User: A tyrosine on a loop sits at the heart of this site, on a bacterial uracil-DNA glycosylase-like domain-containing protein. The binder is an 86-residue minibinder.

Target: MHTRAYYHKLRAVYTPRRPKLVIIAESPPASGKYFYDLTGRVTEPLLRAVMRDILGISPDSKEEGLTKFARAGFLLVDATYTPVNKSFAPKERNAKILKDYPLLVKDLKRLLPKRNTRILLIKANICRLLDTRLQADGFNVINRGVVVPFPAYGQQVRFREAVKALLGT

Starting design: GAPPLAEIAAIAIAGATNDELRALLQARAAELQAKYGDELDELGAGEEDKFSPEMKELVFILEQLNDAPPDQLVERFKENYKKYAQ

Computed backbone of the complex, before any changes:
Amino acid sequence: MHTRAYYHKLRAVYTPRRPKLVIIAESPPASGKYFYDLTGRVTEPLLRAVMRDILGISPDSKEEGLTKFARAGFLLVDATYTPVNKSFAPKERNAKILKDYPLLVKDLKRLLPKRNTRILLIKANICRLLDTRLQADGFNVINRGVVVPFPAYGQQVRFREAVKALLGT
Amino acid sequence: GAPPLAEIAAIAIAGATNDELRALLQARAAELQAKYGDELDELGAGEEDKFSPEMKELVFILEQLNDAPPDQLVERFKENYKKYAQ
């Protein structure tokens, strides 16, 4: 397991100065295949779907993809930087996400100079837990009740259709 | 209920058309989605080893329906089912 500071250091390499879109995912995976970790593969499900369906590219390497993602003004943050995907039962994951919510808000305030920057939530629990909370805290969540599933396990078409509708593409 | 995946595979091997196989897979997926749709929506990275047998079946069916060109469904399904069933 790695610290929050570890993940934030990897993310910082690809953090735009003025993000145009912030995606909130659940957590770094327990496998160690973190979105901003260049030792991972360009074929990782979340990376692949974000590049294809949000950025509109098919990069040859993870580094190329992340560079273009950052240049387009896109940033991915996690609701919690504790990997919750394998070891935690659903109730325990949700409790950890809610416990870390003040840290997410602090992170977003540091990263977003304006409250109107669009925020896209990914994964059903993240959508259900954070949509209204983030809106109540003044953030521009574009989901507004729409669940965007994690783009794996046969959910890739649902992901693409949902993000296209929400982003107007 | 809709026939389970093993019976659908037998029908595909016996000569189902692409449209017939699609309808069977869609019907089975709908039944499994009614039972497991909320659980499917909660899946994230690296959770394959937690699947029940019916969840594995649902994921396999959805992948066939999403990934195969409409005119290659039977061909691709037969090939992929061999790997799935071993």

How do they meet?

Reply: That tyrosine, target Y153, touches the binder's helix 3 and the loop leading into it, while helix 2 forms salt bridges with target R128 and R158. Every structure and effect here is computed by a prediction model, with no binding measured.

User: The first round is G44->Y, in the binder's loop, where the glycine backbone hydrogen-bonds to target Y153. What's the binding verdict?

Reply: Unfavorable: much weaker predicted binding. The variant cannot be placed reliably on the target, so its contacts are unknown. The loop may need glycine's small size or backbone freedom. The starting design stays the running best.

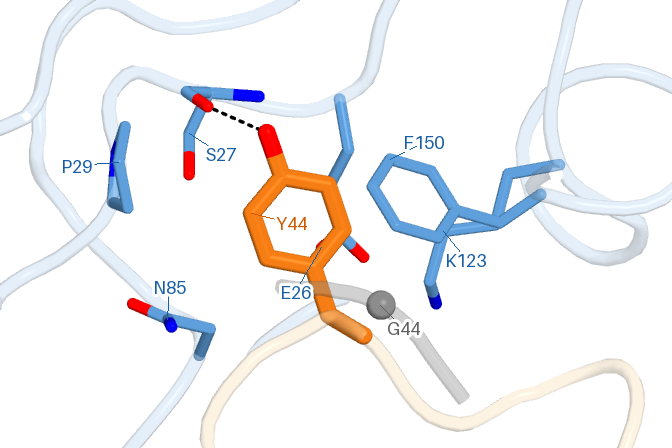
G44->Y near target P29, N85 and F150, with the old side chain gray, the new one orange and target residues blue. These views use one predicted model apiece and draw its polar contacts as dashes; only those that persist from model to model count as bonds in the text.

User: G37->Q changes a helix 2 glycine with no consistent target contact. Is it predicted to strengthen or weaken binding?

Reply: Predicted to strengthen it greatly, and Q37 joins the running best. It only grazes target Q155 and R158, and binder E48 loses its hydrogen bond to target Y153, so contacts hardly explain the gain. Glutamine may steady the helix better than glycine.

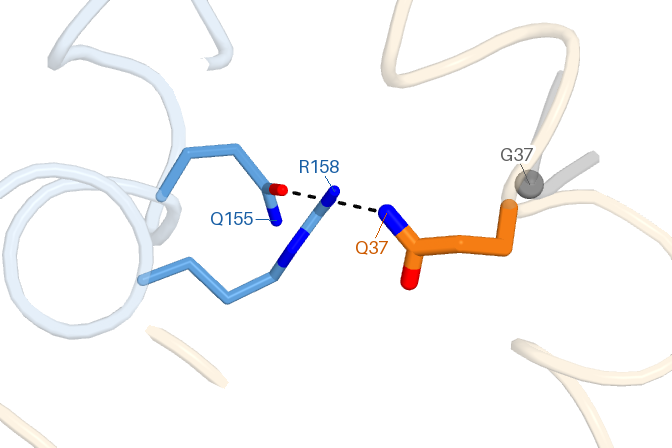
G37->Q with target Q155 and R158.

User: In helix 2, D41 has a salt bridge to target R158 and a backbone-to-backbone hydrogen bond with target A124. How does D41->E change affinity?

Reply: It is expected to lower it sharply, so D41 stays. The salt bridge survives, but the A124 bond goes, as does binder N66's contact with target V157. The longer side chain may push the backbone out of position.

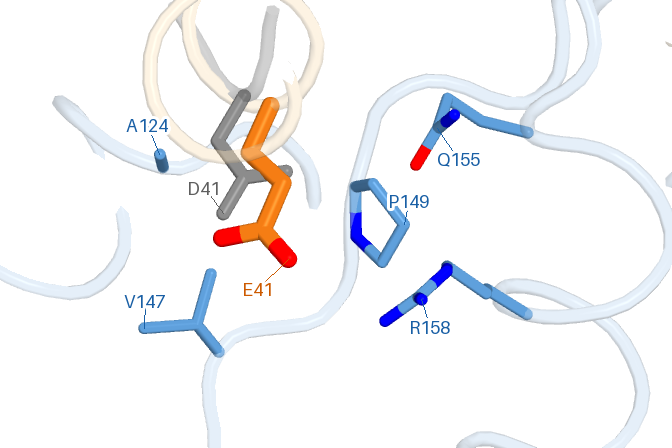
D41->E with target A124, Q155 and R158.

User: Binder loop residue L43 rests against target Y153. What's the verdict on L43->D?

Reply: Unfavorable: far weaker modelled binding, so leucine is kept. No dependable bound arrangement emerges. A short, charged side chain is probably a poor substitute for a hydrophobic one beside the aromatic ring.

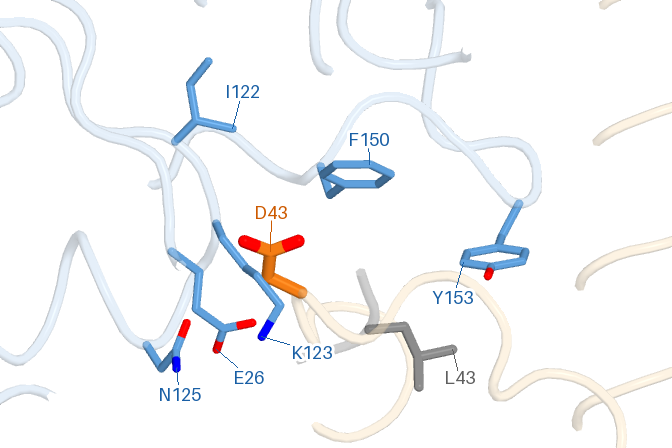
L43->D laid onto the earlier design's pose, near target K123, F150 and Y153.

User: E63, in binder helix 3, just brushes target Y153 and G154. Does E63->D strengthen or weaken binding?

Reply: It is predicted to weaken it, and E63 stays. Aspartate brushes the same residues plus target Q156, which does not explain the loss. Its lower tendency to form helices might.

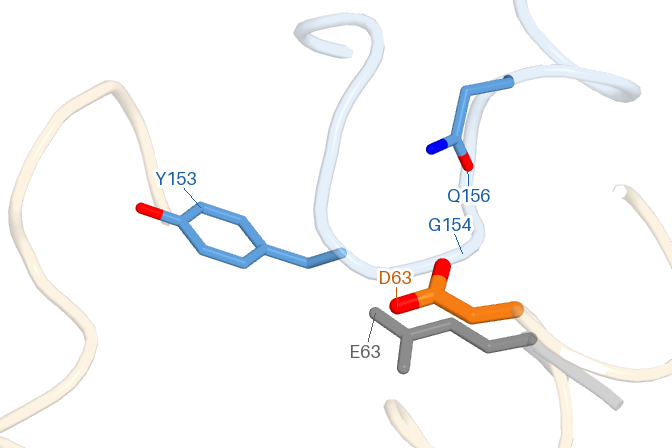
E63->D with target Y153, G154 and Q156.

User: Its neighbor L62 lies against target G154. How does L62->H change affinity?

Reply: Predicted affinity falls steeply, so the change is dropped. Histidine still meets G154, and binder Q33 and D41 gain contacts with target Q155 and A124, respectively. However, binder L40 leaves target Q155, and binder N66 loses its hold on target G154 and V157. The polar ring seems to unsettle the surrounding fit.

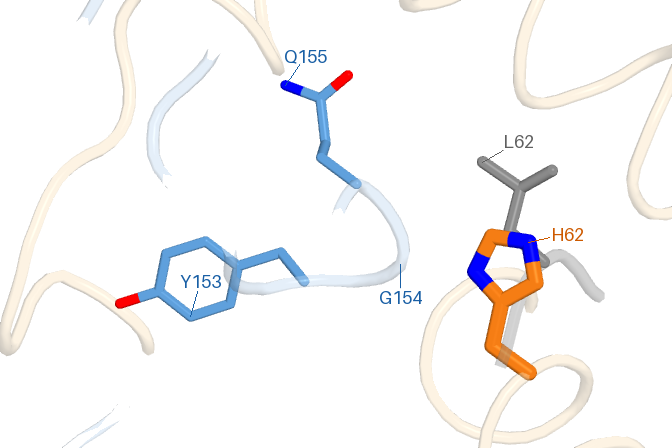
L62->H with target Y153, G154 and Q155.

User: G46, in the binder's loop, hydrogen-bonds to target Y153 through its backbone. What's the verdict on G46->E?

Reply: Favorable: stronger predicted binding, and E46 joins Q37 in the running best. It keeps the Y153 bond, adds a backbone bond to target K86 and hydrogen-bonds to target S31. Binder A45 also settles against target P29. Glutamate probably helps by reaching a polar partner that glycine cannot.

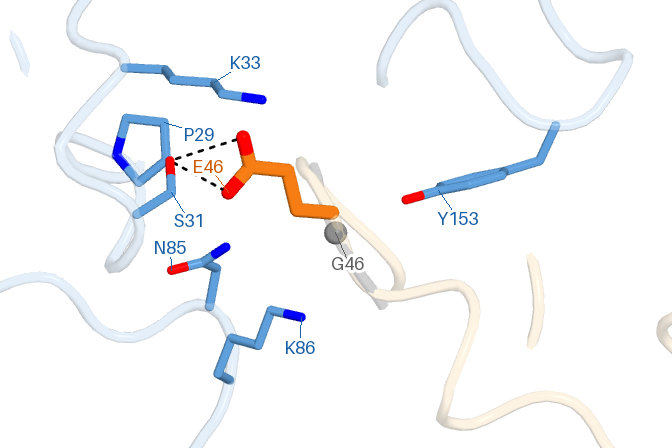
G46->E with target S31, K86 and Y153.

User: E48, in the same loop, leans on target Y153. Is E48->D predicted to strengthen or weaken binding?

Reply: Neither; predicted binding stays about the same, and E48 remains. Aspartate also leans on Y153, suggesting either length serves. Binder E47 is no longer close to the like-charged target E26, with no evident benefit.

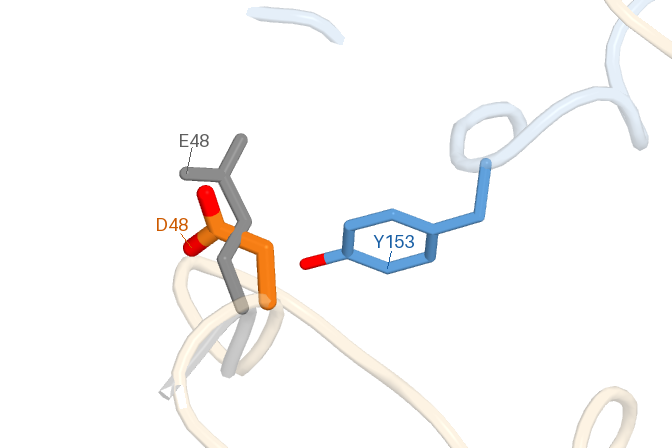
E48->D with target Y153.

User: N66, in helix 3, touches target V157 and hydrogen-bonds to the backbone of target G154. How does N66->Q change affinity?

Reply: It is expected to raise it, so Q66 is carried forward. Glutamine nestles against target G154, Q156 and V157, trading the G154 bond for hydrogen bonds to the Q156 and V157 backbones and the Q156 side chain. That extra reach apparently outweighs the loss of binder D41's hydrogen bond to target Q155.

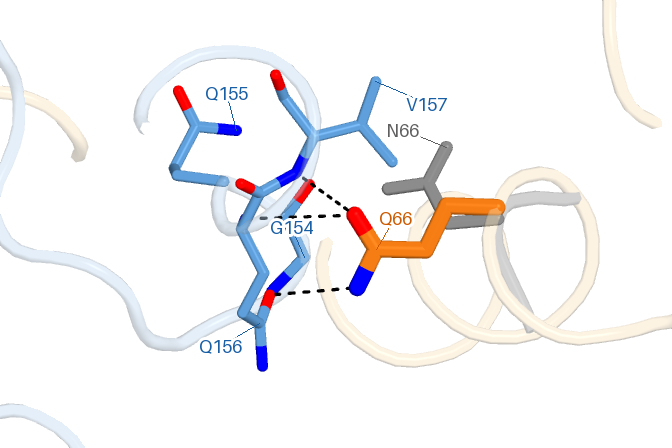
N66->Q with target G154, Q156 and V157.

User: E7, in binder helix 1, has no lasting contact with the target. What's the verdict on E7->A?

Reply: Indifferent: no real change in computed binding, so E7 stays. Alanine makes no lasting contact either, and the position is probably too remote to matter.

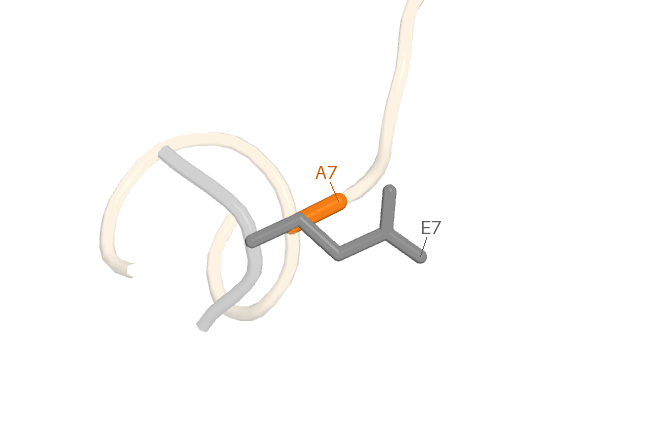
E7->A, with no target residue near enough to draw.

User: This round is E46->V. The binder's loop glutamate hydrogen-bonds to target S31 and, through its backbone, to target K86 and Y153. Stronger or weaker?

Reply: Predicted to be weaker, so E46 is retained. Valine keeps only the Y153 bond, and binder E47 stops resting on target N85. Valine's side chain cannot hydrogen-bond, which supports the idea that polar reach matters here.

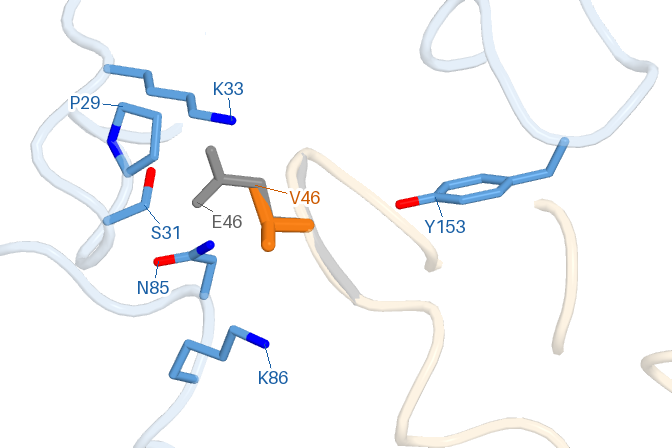
E46->V with target S31, N85, K86 and Y153.

User: L43->D comes up again, now with E46 and Q66 in the binder and the leucine still against target Y153. How does affinity change?

Reply: Modelled affinity drops sharply, and L43 stays. The binder shifts, with aspartate meeting target F150 instead. Binder D38 pairs with target R128 and binder D41 contacts target K123, but binder D41 and E42 lose their salt bridges, and E42 its backbone bond to K123. Leucine probably helps hold the binder in register.

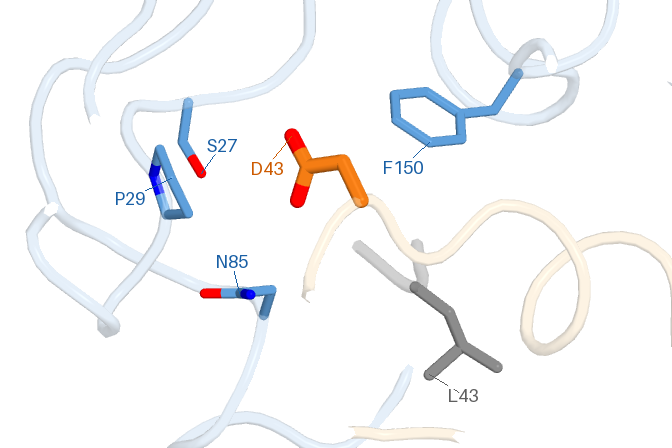
L43->D near target P29, N85 and F150, with the old binder laid onto the new pose.

User: Helix 2's D41 still bonds to the backbone of target A124 and pairs with target R158. What's the verdict on D41->N?

Reply: Indifferent: predicted binding is about level, and D41 remains. Asparagine keeps the A124 bond and replaces the salt bridge with a hydrogen bond to R158. Set beside the glutamate round, this suggests length matters more than charge.

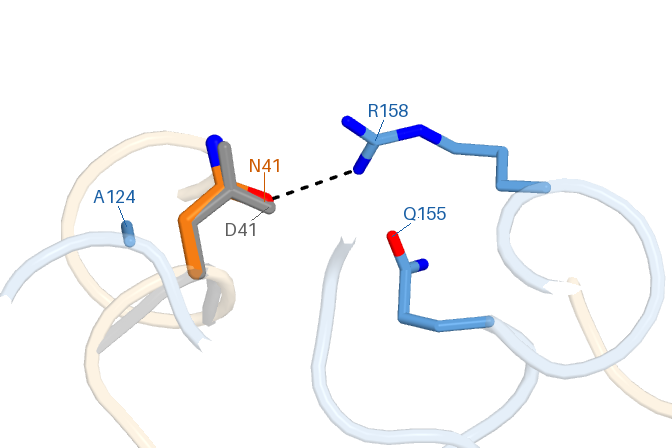
D41->N with target A124, Q155 and R158.

User: L40, also in helix 2, sits against target Y153 and Q155. Does L40->V strengthen or weaken binding?

Reply: It is predicted to weaken it, so L40 is kept. Valine retains Q155 but loses Y153, probably because it is too short to span both.

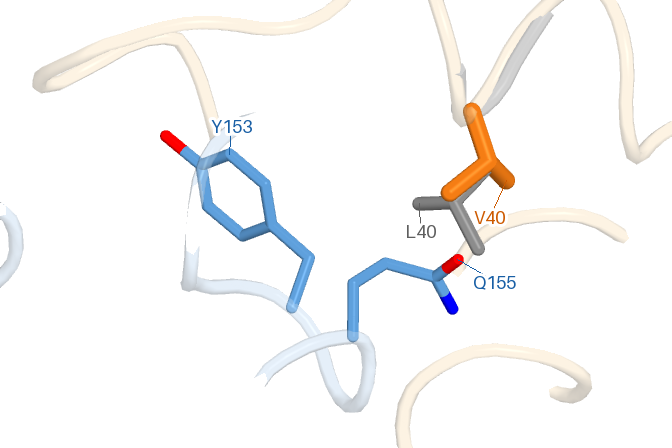
L40->V with target Y153 and Q155.

User: How does L62->Y change affinity, where the helix 3 leucine rests on target G154?

Reply: It is expected to lower it, leaving the running best unchanged. Tyrosine still touches G154, and binder Q33 and D41 gain the same contacts as with histidine. Binder Q66 swaps its packing against G154 for a hydrogen bond to that backbone. Lost are two links present in the running best: binder Q37's hydrogen bond to target Q155 and binder D49's salt bridge to target K86. Both rings tried here seem to disturb the wider interface.

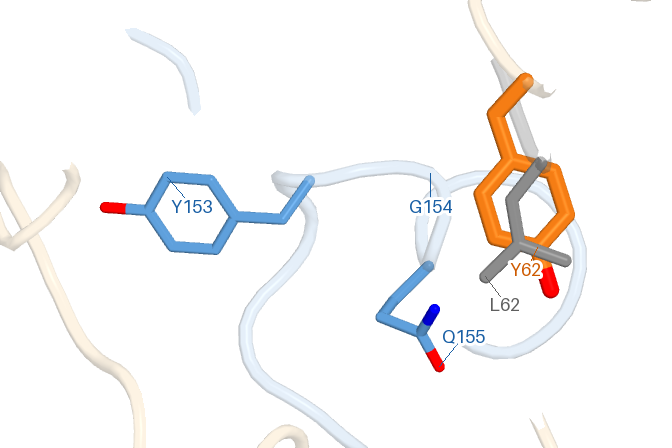
L62->Y with target Y153, G154 and Q155.

User: Which design comes out best overall?

Reply: The one carrying G37->Q, G46->E and N66->Q. It is predicted to bind far better than the start, with a confidently modelled interface.

Final design: GAPPLAEIAAIAIAGATNDELRALLQARAAELQAKYQDELDELGAEEEDKFSPEMKELVFILEQLQDAPPDQLVERFKENYKKYAQ

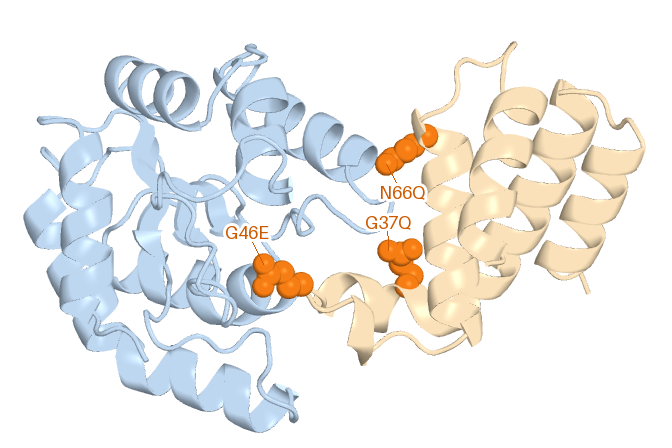
The final complex, with the target pale blue, the binder pale orange and side chains that differ from the start as orange spheres.

User: What does this target want from a binder?

Reply: The predictions favor surrounding target Y153 with the binder's hydrophobic L40, L43, F51 and V59, plus backbone hydrogen bonds from binder positions 44, 46 and 47. Along target G154 to V157, they favor leucine at binder position 62 and glutamine at 66. Glutamate suits position 46, where it reaches target S31.

In binder helix 2, they favor glutamine over glycine at 37, and a short aspartate or asparagine at 41, facing target R158. Binder E42 pairs with target R128, though no round tests it.

They disfavor tyrosine at binder position 44, aspartate at 43 or 63, extra length at 41, valine at 40 or 46, and the rings tried at 62. Positions 7 and 48 tolerate the changes made there, with no predicted gain.